Mutating a minibinder against a Nocardia acyl transferase

The target is an acyl transferase from Nocardia: MTRTTAATTPGETDDGSGSIERPPSGPAALPAAPTSDLPVVSPSVPAAGDHPPAGTAFPGEGIGGDAAEQLQQSVDAGHQPWRLDEDAVARAFVSGRFGWSQPTITHDGPYLAVATGPNGQRVSLQLSQPARKNNGGVWVVESGLWL

The starting minibinder is: NYSYEAKAVERFILRYFDRARENGDIKIRDILSFLKYFYGLIPSDSLKRKIKELVKDRIKISDDEEAIEELKKLINQ

In silico complex, binder last:
Amino acid sequence: MTRTTAATTPGETDDGSGSIERPPSGPAALPAAPTSDLPVVSPSVPAAGDHPPAGTAFPGEGIGGDAAEQLQQSVDAGHQPWRLDEDAVARAFVSGRFGWSQPTITHDGPYLAVATGPNGQRVSLQLSQPARKNNGGVWVVESGLWL
Amino acid sequence: NYSYEAKAVERFILRYFDRARENGDIKIRDILSFLKYFYGLIPSDSLKRKIKELVKDRIKISDDEEAIEELKKLINQ
């Protein structure tokens, strides 16, 4: 079987930028979006203090399936007890994803948290329990949106 | 571009309403708080229309009149 992959890593390869591969991660075409601007249009977040335009969506932790079950078992064994607390999960998420040092979490009901960062940035997060539901189930951030 | 990003935003918002329909824990006051952040930022008229219909459905079964009036002001401005 002649491997295809070999050459296949559609990657951009060395050409360095070439292009796509980003199939990756981001060009115009695709990616994310280019779409023309996507874009994100983003205001070039980075320059704006790490604040994408309001309405910009982003993925959550991506924890499901076997990983969710493994996380649940680890938490059942006493690791990461903060996973049982929605607000703690939201704080850990924005601290890890955005570097916010002391985020404030407002929780106006189940499954949704609004996190506020140190420069007034805000995101809305949807939370879920991907393994066990109810008491004892671990929480994860499923997705988010900039405000 | 629009199709990708708009679909991500649409999915985020509609997922919340799916939970609200499936889960009695989300009340109309919670929906009001959610839409205060998102409604005016939605770039798609078709999504706004869909959200208005979902909101109308929830208003019919809610008795929180203050939240209902605020929500109507928000989506009908």

Every structure and binding outcome here is computed rather than measured.

Trial 1 gives the binder p.Asn1Gln, p.Tyr4Ile and p.Arg19Asp. Asn1 and Tyr4 have no stable contacts, while Arg19, in helix 1, touches target Tyr111 and Ser128, hydrogen-bonds to the Leu127 backbone and forms a salt bridge with Glu142. Is this variant an improvement over the start?

Prediction: No, it's a step backward. No reliable binding pose emerges, plausibly because aspartate is too short for arginine's contacts and repels target Glu142.

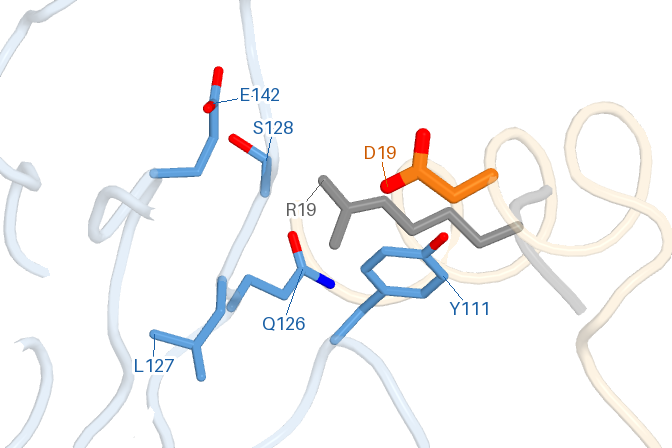
Binder p.Arg19Asp near target Tyr111, Leu127 and Glu142, with the old side chain gray, the new one orange and target residues blue. Here and below, any dashes link polar atoms that lie close in one sampled model; the description keeps to bonds found in a majority of the models.

Trial 2 combines p.Arg19Glu, at that same salt bridge, with p.Tyr37Trp. Tyr37, in helix 2, lies against target Val114, Arg122 and Leu147 and hydrogen-bonds to Arg122. Is predicted binding lost?

Prediction: Yes, binding declines. The binder cannot be placed with confidence. Charge reversal opposite target Glu142 is again a likely cause, though tryptophan's bulk may contribute.

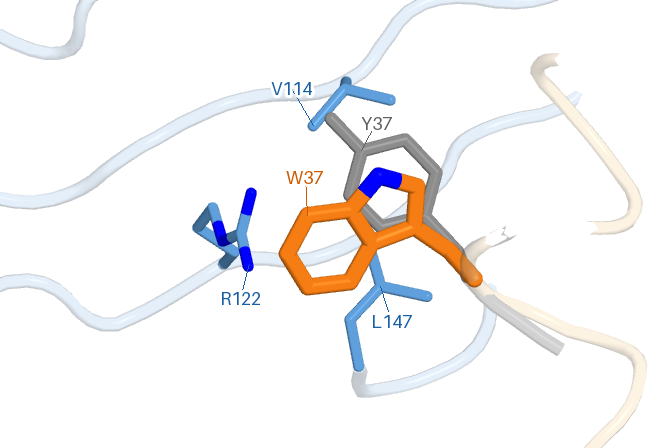
Binder p.Tyr37Trp, overlaid on the earlier pose, with target Val114, Arg122 and Leu147.

Trial 3 makes p.Asn1Asp at the free terminus and p.Tyr16Phe in helix 1, where Tyr16 rests on target Leu112. Statement: these mutations would impair modelled recognition of the target. True?

Prediction: True, recognition would be impaired. The pose is uncertain, and the known contacts don't explain why.

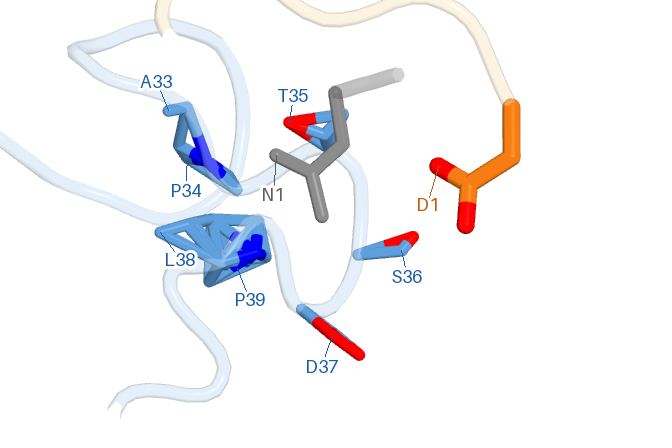
Binder p.Asn1Asp, overlaid on the earlier pose, with target Ala33 through Pro39.

Trial 4 brings p.Phe12Tyr, p.Asp30His and p.Lys60Arg. Phe12, in helix 1, covers target strand residues Ser124, Gln126, Gly144 and Leu145, with a backbone hydrogen bond to Gln126. Asp30, in helix 2, grazes the target's Asp108 to Pro110 loop, and Lys60, in helix 3, has no lasting contact. Is the result expected to be a worse binder than the start?

Prediction: No, it binds far better and becomes the current lead. Tyr12 keeps the old contacts, reaches target Ser143, and adds hydrogen bonds to Ser124 and the backbone of Ser124 and Leu125. His30 settles against target Gly109 and Pro110, while Arg60 stays unengaged. The new hydroxyl probably anchors the ring to the strand, but its effect is not isolated.

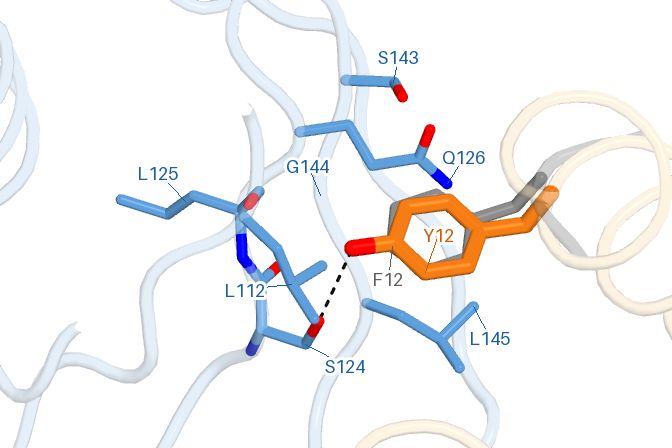
Binder p.Phe12Tyr with target Ser124, Leu125, Gln126 and Leu145.

Trial 5 pairs p.Arg15Leu with p.Tyr37Gln. Arg15, in helix 1, forms a salt bridge with target Glu142, and Tyr37 contacts target Val114 and Leu147. Is computed binding impaired?

Prediction: Yes, impaired. Leu15 meets target Gln126, and Gln37 only brushes target Val114 and Ser124. Giving up both a charge pair and nonpolar packing may account for the decline.

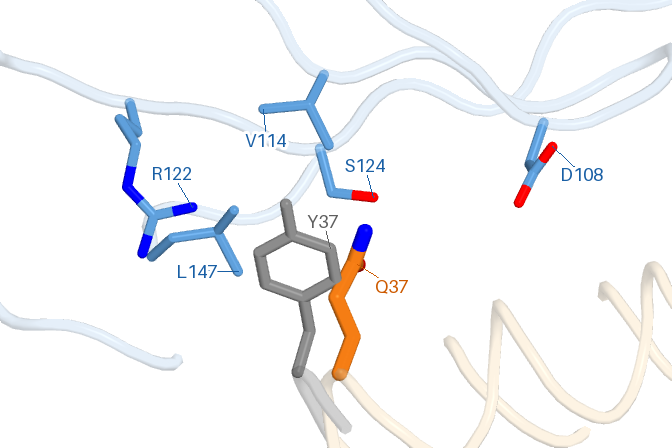
Binder p.Tyr37Gln with target Val114, Ser124 and Leu147.

Trial 6 applies p.Tyr12Ile and p.Leu41Phe. Tyr12 hydrogen-bonds along the target's Ser124 to Gln126 strand, and Leu41, in a loop, skims target Ala54, Gly55 and Leu145. Is the variant expected to gain or lose affinity?

Prediction: It is likely to lose affinity. Phe41 sits more snugly on those neighbours, but Ile12 retains only packing with target Gln126 and Ser143, and binder Arg19 loses hydrogen bonds. Better loop packing apparently cannot make up for the tyrosine.

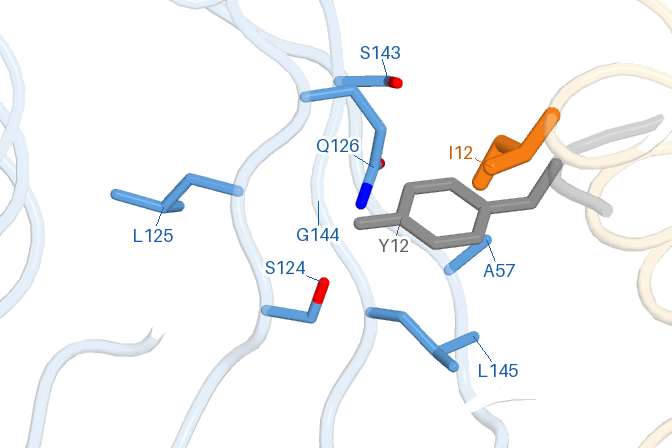
Binder p.Tyr12Ile with target Ser124, Gln126 and Ser143.

Trial 7 introduces p.Tyr12Trp, p.His30Asn and p.Tyr37Arg. The old residues meet, respectively, the target's Ser124 strand, its Gly109 and Pro110, and its Val114 and Leu147. Is this an improvement over the current lead?

Prediction: No, it's a step backward. Trp12 packs broadly but lacks the hydrogen bonds to target Ser124 and Leu125, and Asn30 hardly reaches the loop. Arg37 pairs with target Asp108 but sits near the positive Arg122. Lost bonds and repulsion could both matter.

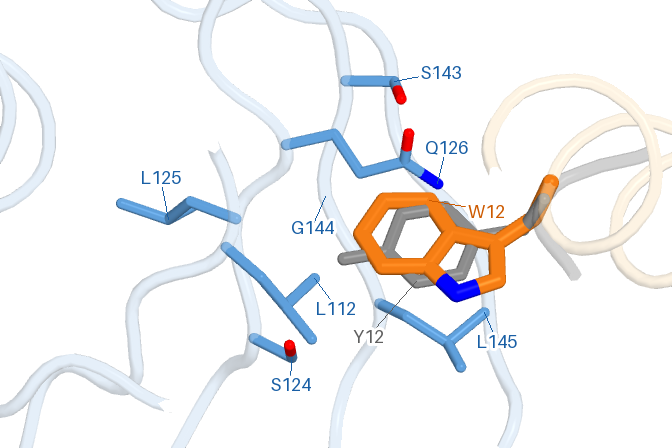
Binder p.Tyr12Trp with target Leu112, Ser124, Leu125 and Gln126.

Trial 8 makes p.Arg19Tyr, p.Asp25Tyr and p.Ile26Tyr. Arg19 engages target Tyr111, Gln126, Leu127 and Glu142. In the binder loop that follows, Asp25 grazes target Pro110 and Ile26 leans on target Tyr111. Is predicted binding lost?

Prediction: Yes, binding declines sharply. No dependable complex forms. Tyrosine cannot replace the salt bridge, and the added rings may crowd the target loop.

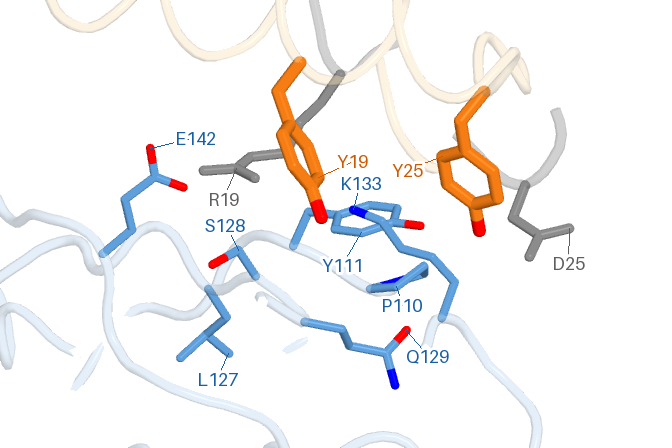
Binder p.Arg19Tyr and p.Asp25Tyr with target Pro110, Tyr111 and Glu142.

Trial 9 combines p.Arg15Tyr, p.Phe34Tyr and p.Phe38Leu. Arg15 pairs with target Glu142, Phe34 in helix 2 touches target Leu112, and loop residue Phe38 covers target Ser124, Leu145 and Leu147. Statement: these mutations would impair modelled recognition. True?

Prediction: True, recognition would be greatly impaired. Tyr15 contacts target Gln126, and Tyr34 keeps its packing while hydrogen-bonding to that glutamine. Leu38 scarcely reaches the target leucines. The missing salt bridge and thinner hydrophobic contact probably outweigh the additions.

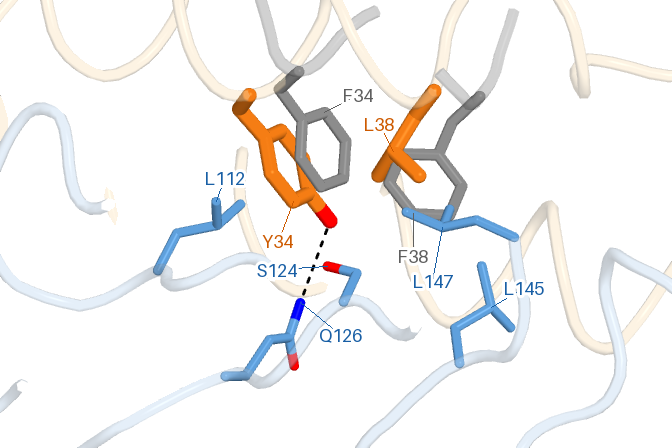
Binder p.Phe34Tyr and p.Phe38Leu with target Leu112, Gln126, Leu145 and Leu147.

Trial 10 places p.Glu5Arg and p.Val9Phe in helix 1. Glu5 lightly touches target Thr56, and Val9 rests on target Gly55. Is this expected to be a worse binder than the current lead?

Prediction: No, it binds better, and both mutations carry forward. Phe9 spans target Gly55 and Leu145, Arg5 has no stable contact in this model, and Tyr16 gains a hydrogen bond to the target's Pro110 backbone. Glycine's lack of a side chain plausibly leaves room for the ring, though either mutation could be responsible.

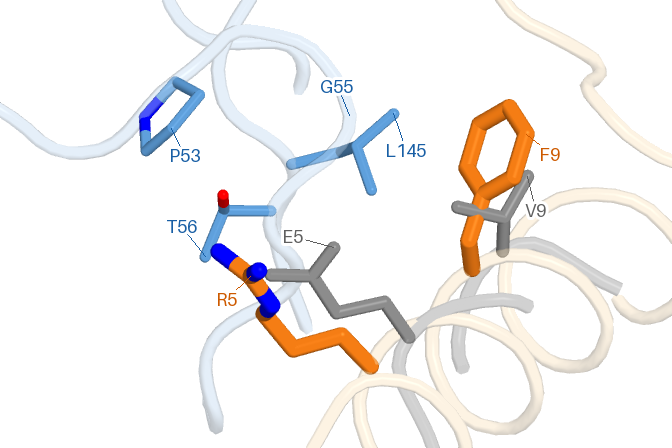
Binder p.Val9Phe and p.Glu5Arg with target Gly55, Thr56 and Leu145.

Trial 11 applies p.Tyr12Thr and p.Ile26Ser. Tyr12 bonds to the target backbone from Ser124 to Gln126, and Ile26 lies against target Pro110 and Tyr111. Is computed binding impaired?

Prediction: Yes, severely. The binder finds no convincing position. Small polar side chains probably leave both patches uncovered, and threonine's hydroxyl lacks the reach of tyrosine's.

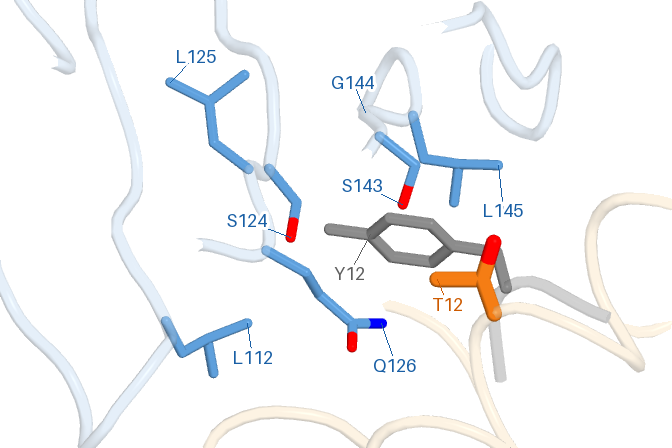
Binder p.Tyr12Thr, overlaid on the earlier pose, with target Ser124, Leu125 and Gln126.

Trial 12 pairs p.Tyr12His, facing that same strand, with p.Tyr37Gln. Tyr37 now hydrogen-bonds to target Asp108 and packs against it, Val114 and Leu147. Is the variant expected to gain or lose affinity?

Prediction: It is likely to lose a great deal of affinity. His12 hydrogen-bonds to target Ser143 and Gln37 to target Ser124. These bonds seem a poor exchange for Tyr12's network and the nonpolar contact at position 37.

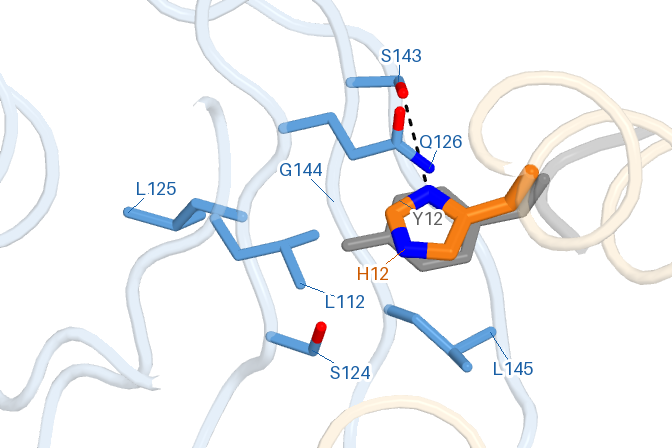
Binder p.Tyr12His with target Ser124, Gln126 and Ser143.

Trial 13 introduces p.Ile26Leu and p.Phe38Trp. Ile26 contacts target Pro110 and Tyr111, and Phe38 contacts target Ser124, Leu145 and Leu147. Is this an improvement over the current lead?

Prediction: No, it's a large step backward. There is no trustworthy pose. Both mutations remain hydrophobic, which suggests that shape matters at one or both sites.

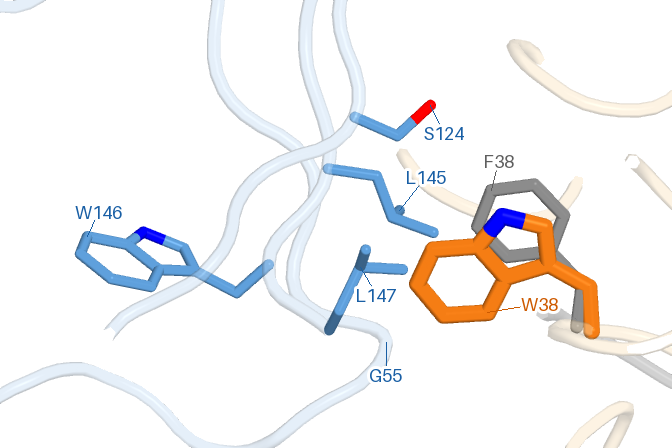
Binder p.Phe38Trp, overlaid on the earlier pose, with target Ser124, Leu145 and Leu147.

Trial 14 makes p.His30Phe, p.Phe38Arg and p.Leu41Phe. His30 sits on target Gly109 and Pro110, Phe38 on the target's Leu145 and Leu147 patch, and Leu41 on target Ala54. Is predicted binding lost?

Prediction: Yes, binding declines steeply. The binder's placement is unresolved. Burying a charge against the target leucines may be costly, but the other mutations could share the blame.

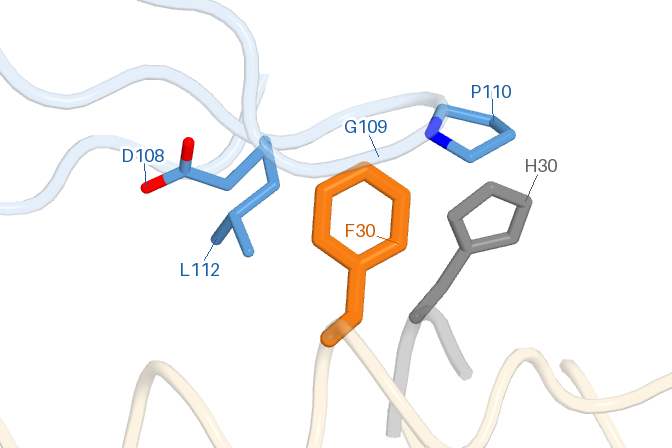
Binder p.His30Phe, overlaid on the earlier pose, with target Asp108, Gly109 and Pro110.

Trial 15 combines p.Tyr37Leu and p.Asp57Glu. Tyr37 engages target Asp108, Val114 and Leu147, while binder Asp57, in helix 3, has no persistent contact. Statement: these mutations would impair modelled recognition. True?

Prediction: Not true; recognition would improve, and this becomes the current lead. Leu37 keeps target Val114 and Leu147 but releases Asp108. Binder Glu57 remains unengaged, and Phe38 loses contact with target Ser124 and Leu147. A compact hydrophobic residue may suit this nonpolar patch, although the contacts alone don't explain the gain.

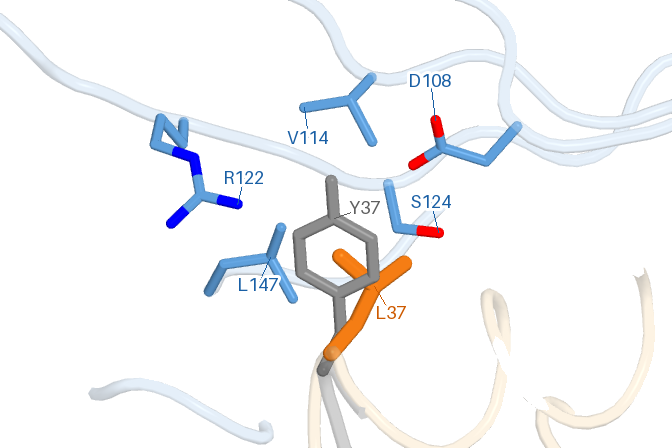
Binder p.Tyr37Leu with target Asp108, Val114 and Leu147.

Trial 16 applies p.Arg5Lys and p.Tyr16Ala. In the current lead, Arg5 touches and hydrogen-bonds to target Thr56. Tyr16 bonds to the target's Pro110 backbone and lies against its Leu112 and Gln126. Is the result expected to be a worse binder?

Prediction: Yes, it binds far worse. The binder shifts, leaving Lys5 without a regular partner, Ala16 beside target Ala54, and Phe9 off target Gly55. Removing the tyrosine ring may take away a support that positions helix 1.

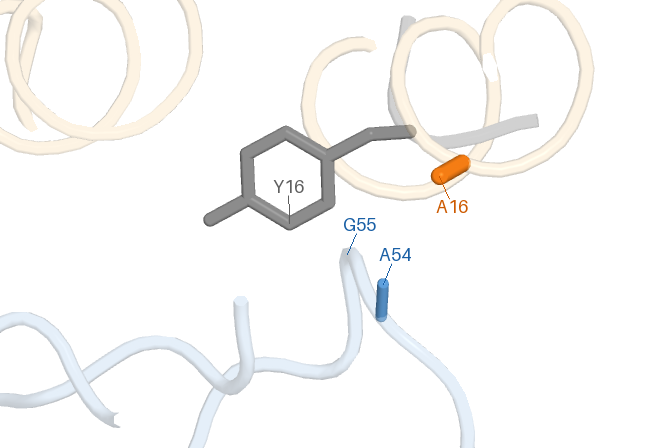
Binder p.Tyr16Ala with target Ala54 and Gly55, the old binder overlaid on the new pose.

Trial 17 pairs p.Arg19Asn with p.His30Tyr. Arg19 touches target Tyr111, hydrogen-bonds to Gln126 and the Leu127 backbone, and pairs with Glu142. His30 rests on target Gly109 and Pro110. Is computed binding impaired?

Prediction: Yes, greatly. Tyr30 adds contact with target Asp108, but Asn19 merely brushes target Gln126, and binder Tyr16 and Ile26 both let go of target Pro110. Short, neutral asparagine probably cannot sustain arginine's network.

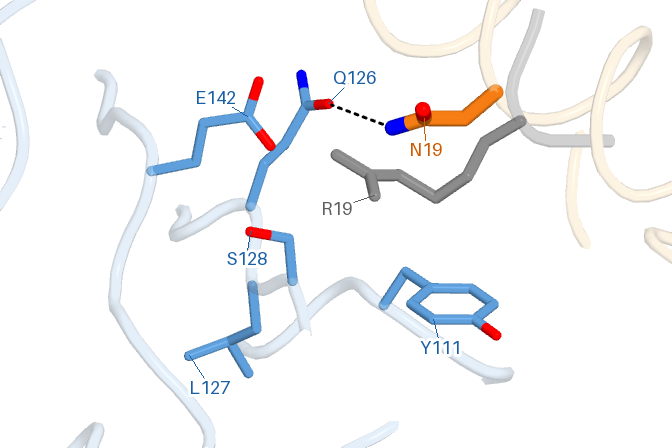
Binder p.Arg19Asn with target Tyr111, Gln126, Leu127 and Glu142.

The best design overall comes from trial 15 and is predicted to bind far better than the start. It carries p.Glu5Arg, p.Val9Phe, p.Phe12Tyr, p.Asp30His, p.Tyr37Leu, p.Asp57Glu and p.Lys60Arg, and its interface is modelled with confidence.

Its sequence is: NYSYRAKAFERYILRYFDRARENGDIKIRHILSFLKLFYGLIPSDSLKRKIKELVKERIRISDDEEAIEELKKLINQ

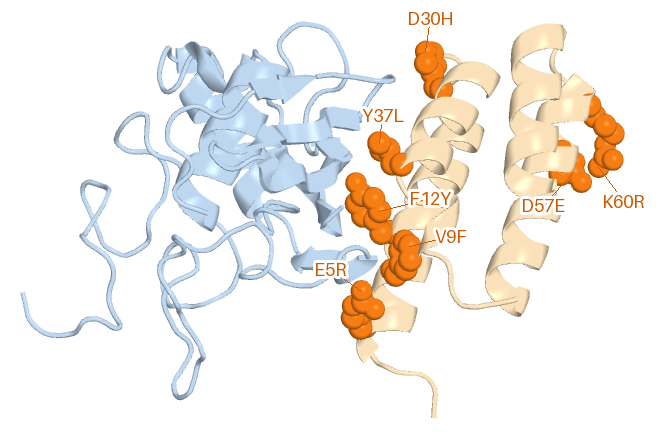
The whole final complex, with the target pale blue, the binder pale orange and side chains that differ from the start as orange spheres.

The predictions favor a binder whose first helix lays aromatic rings and arginines across the target's strands. Tyr12 supplies both a ring and a hydroxyl for the target's Ser124 to Gln126 stretch. Arg15 and Arg19 offer long, positive side chains to target Glu142, Tyr16 covers target Leu112, and Phe9 spans target Gly55 and Leu145, with Arg5 nearby at target Thr56. Beyond that helix, they favor Ile26 and His30 against the target's Gly109 to Tyr111 loop, and hydrophobic Phe34, Leu37 and Phe38 over target Leu112, Val114, Leu145 and Leu147.

They disfavor variants that replace binder Tyr12, Arg15, Tyr16 or Arg19, put glutamine or arginine at position 37, or alter the shape of Ile26 or Phe38. Because every trial changes several residues together, each single-position preference remains an inference.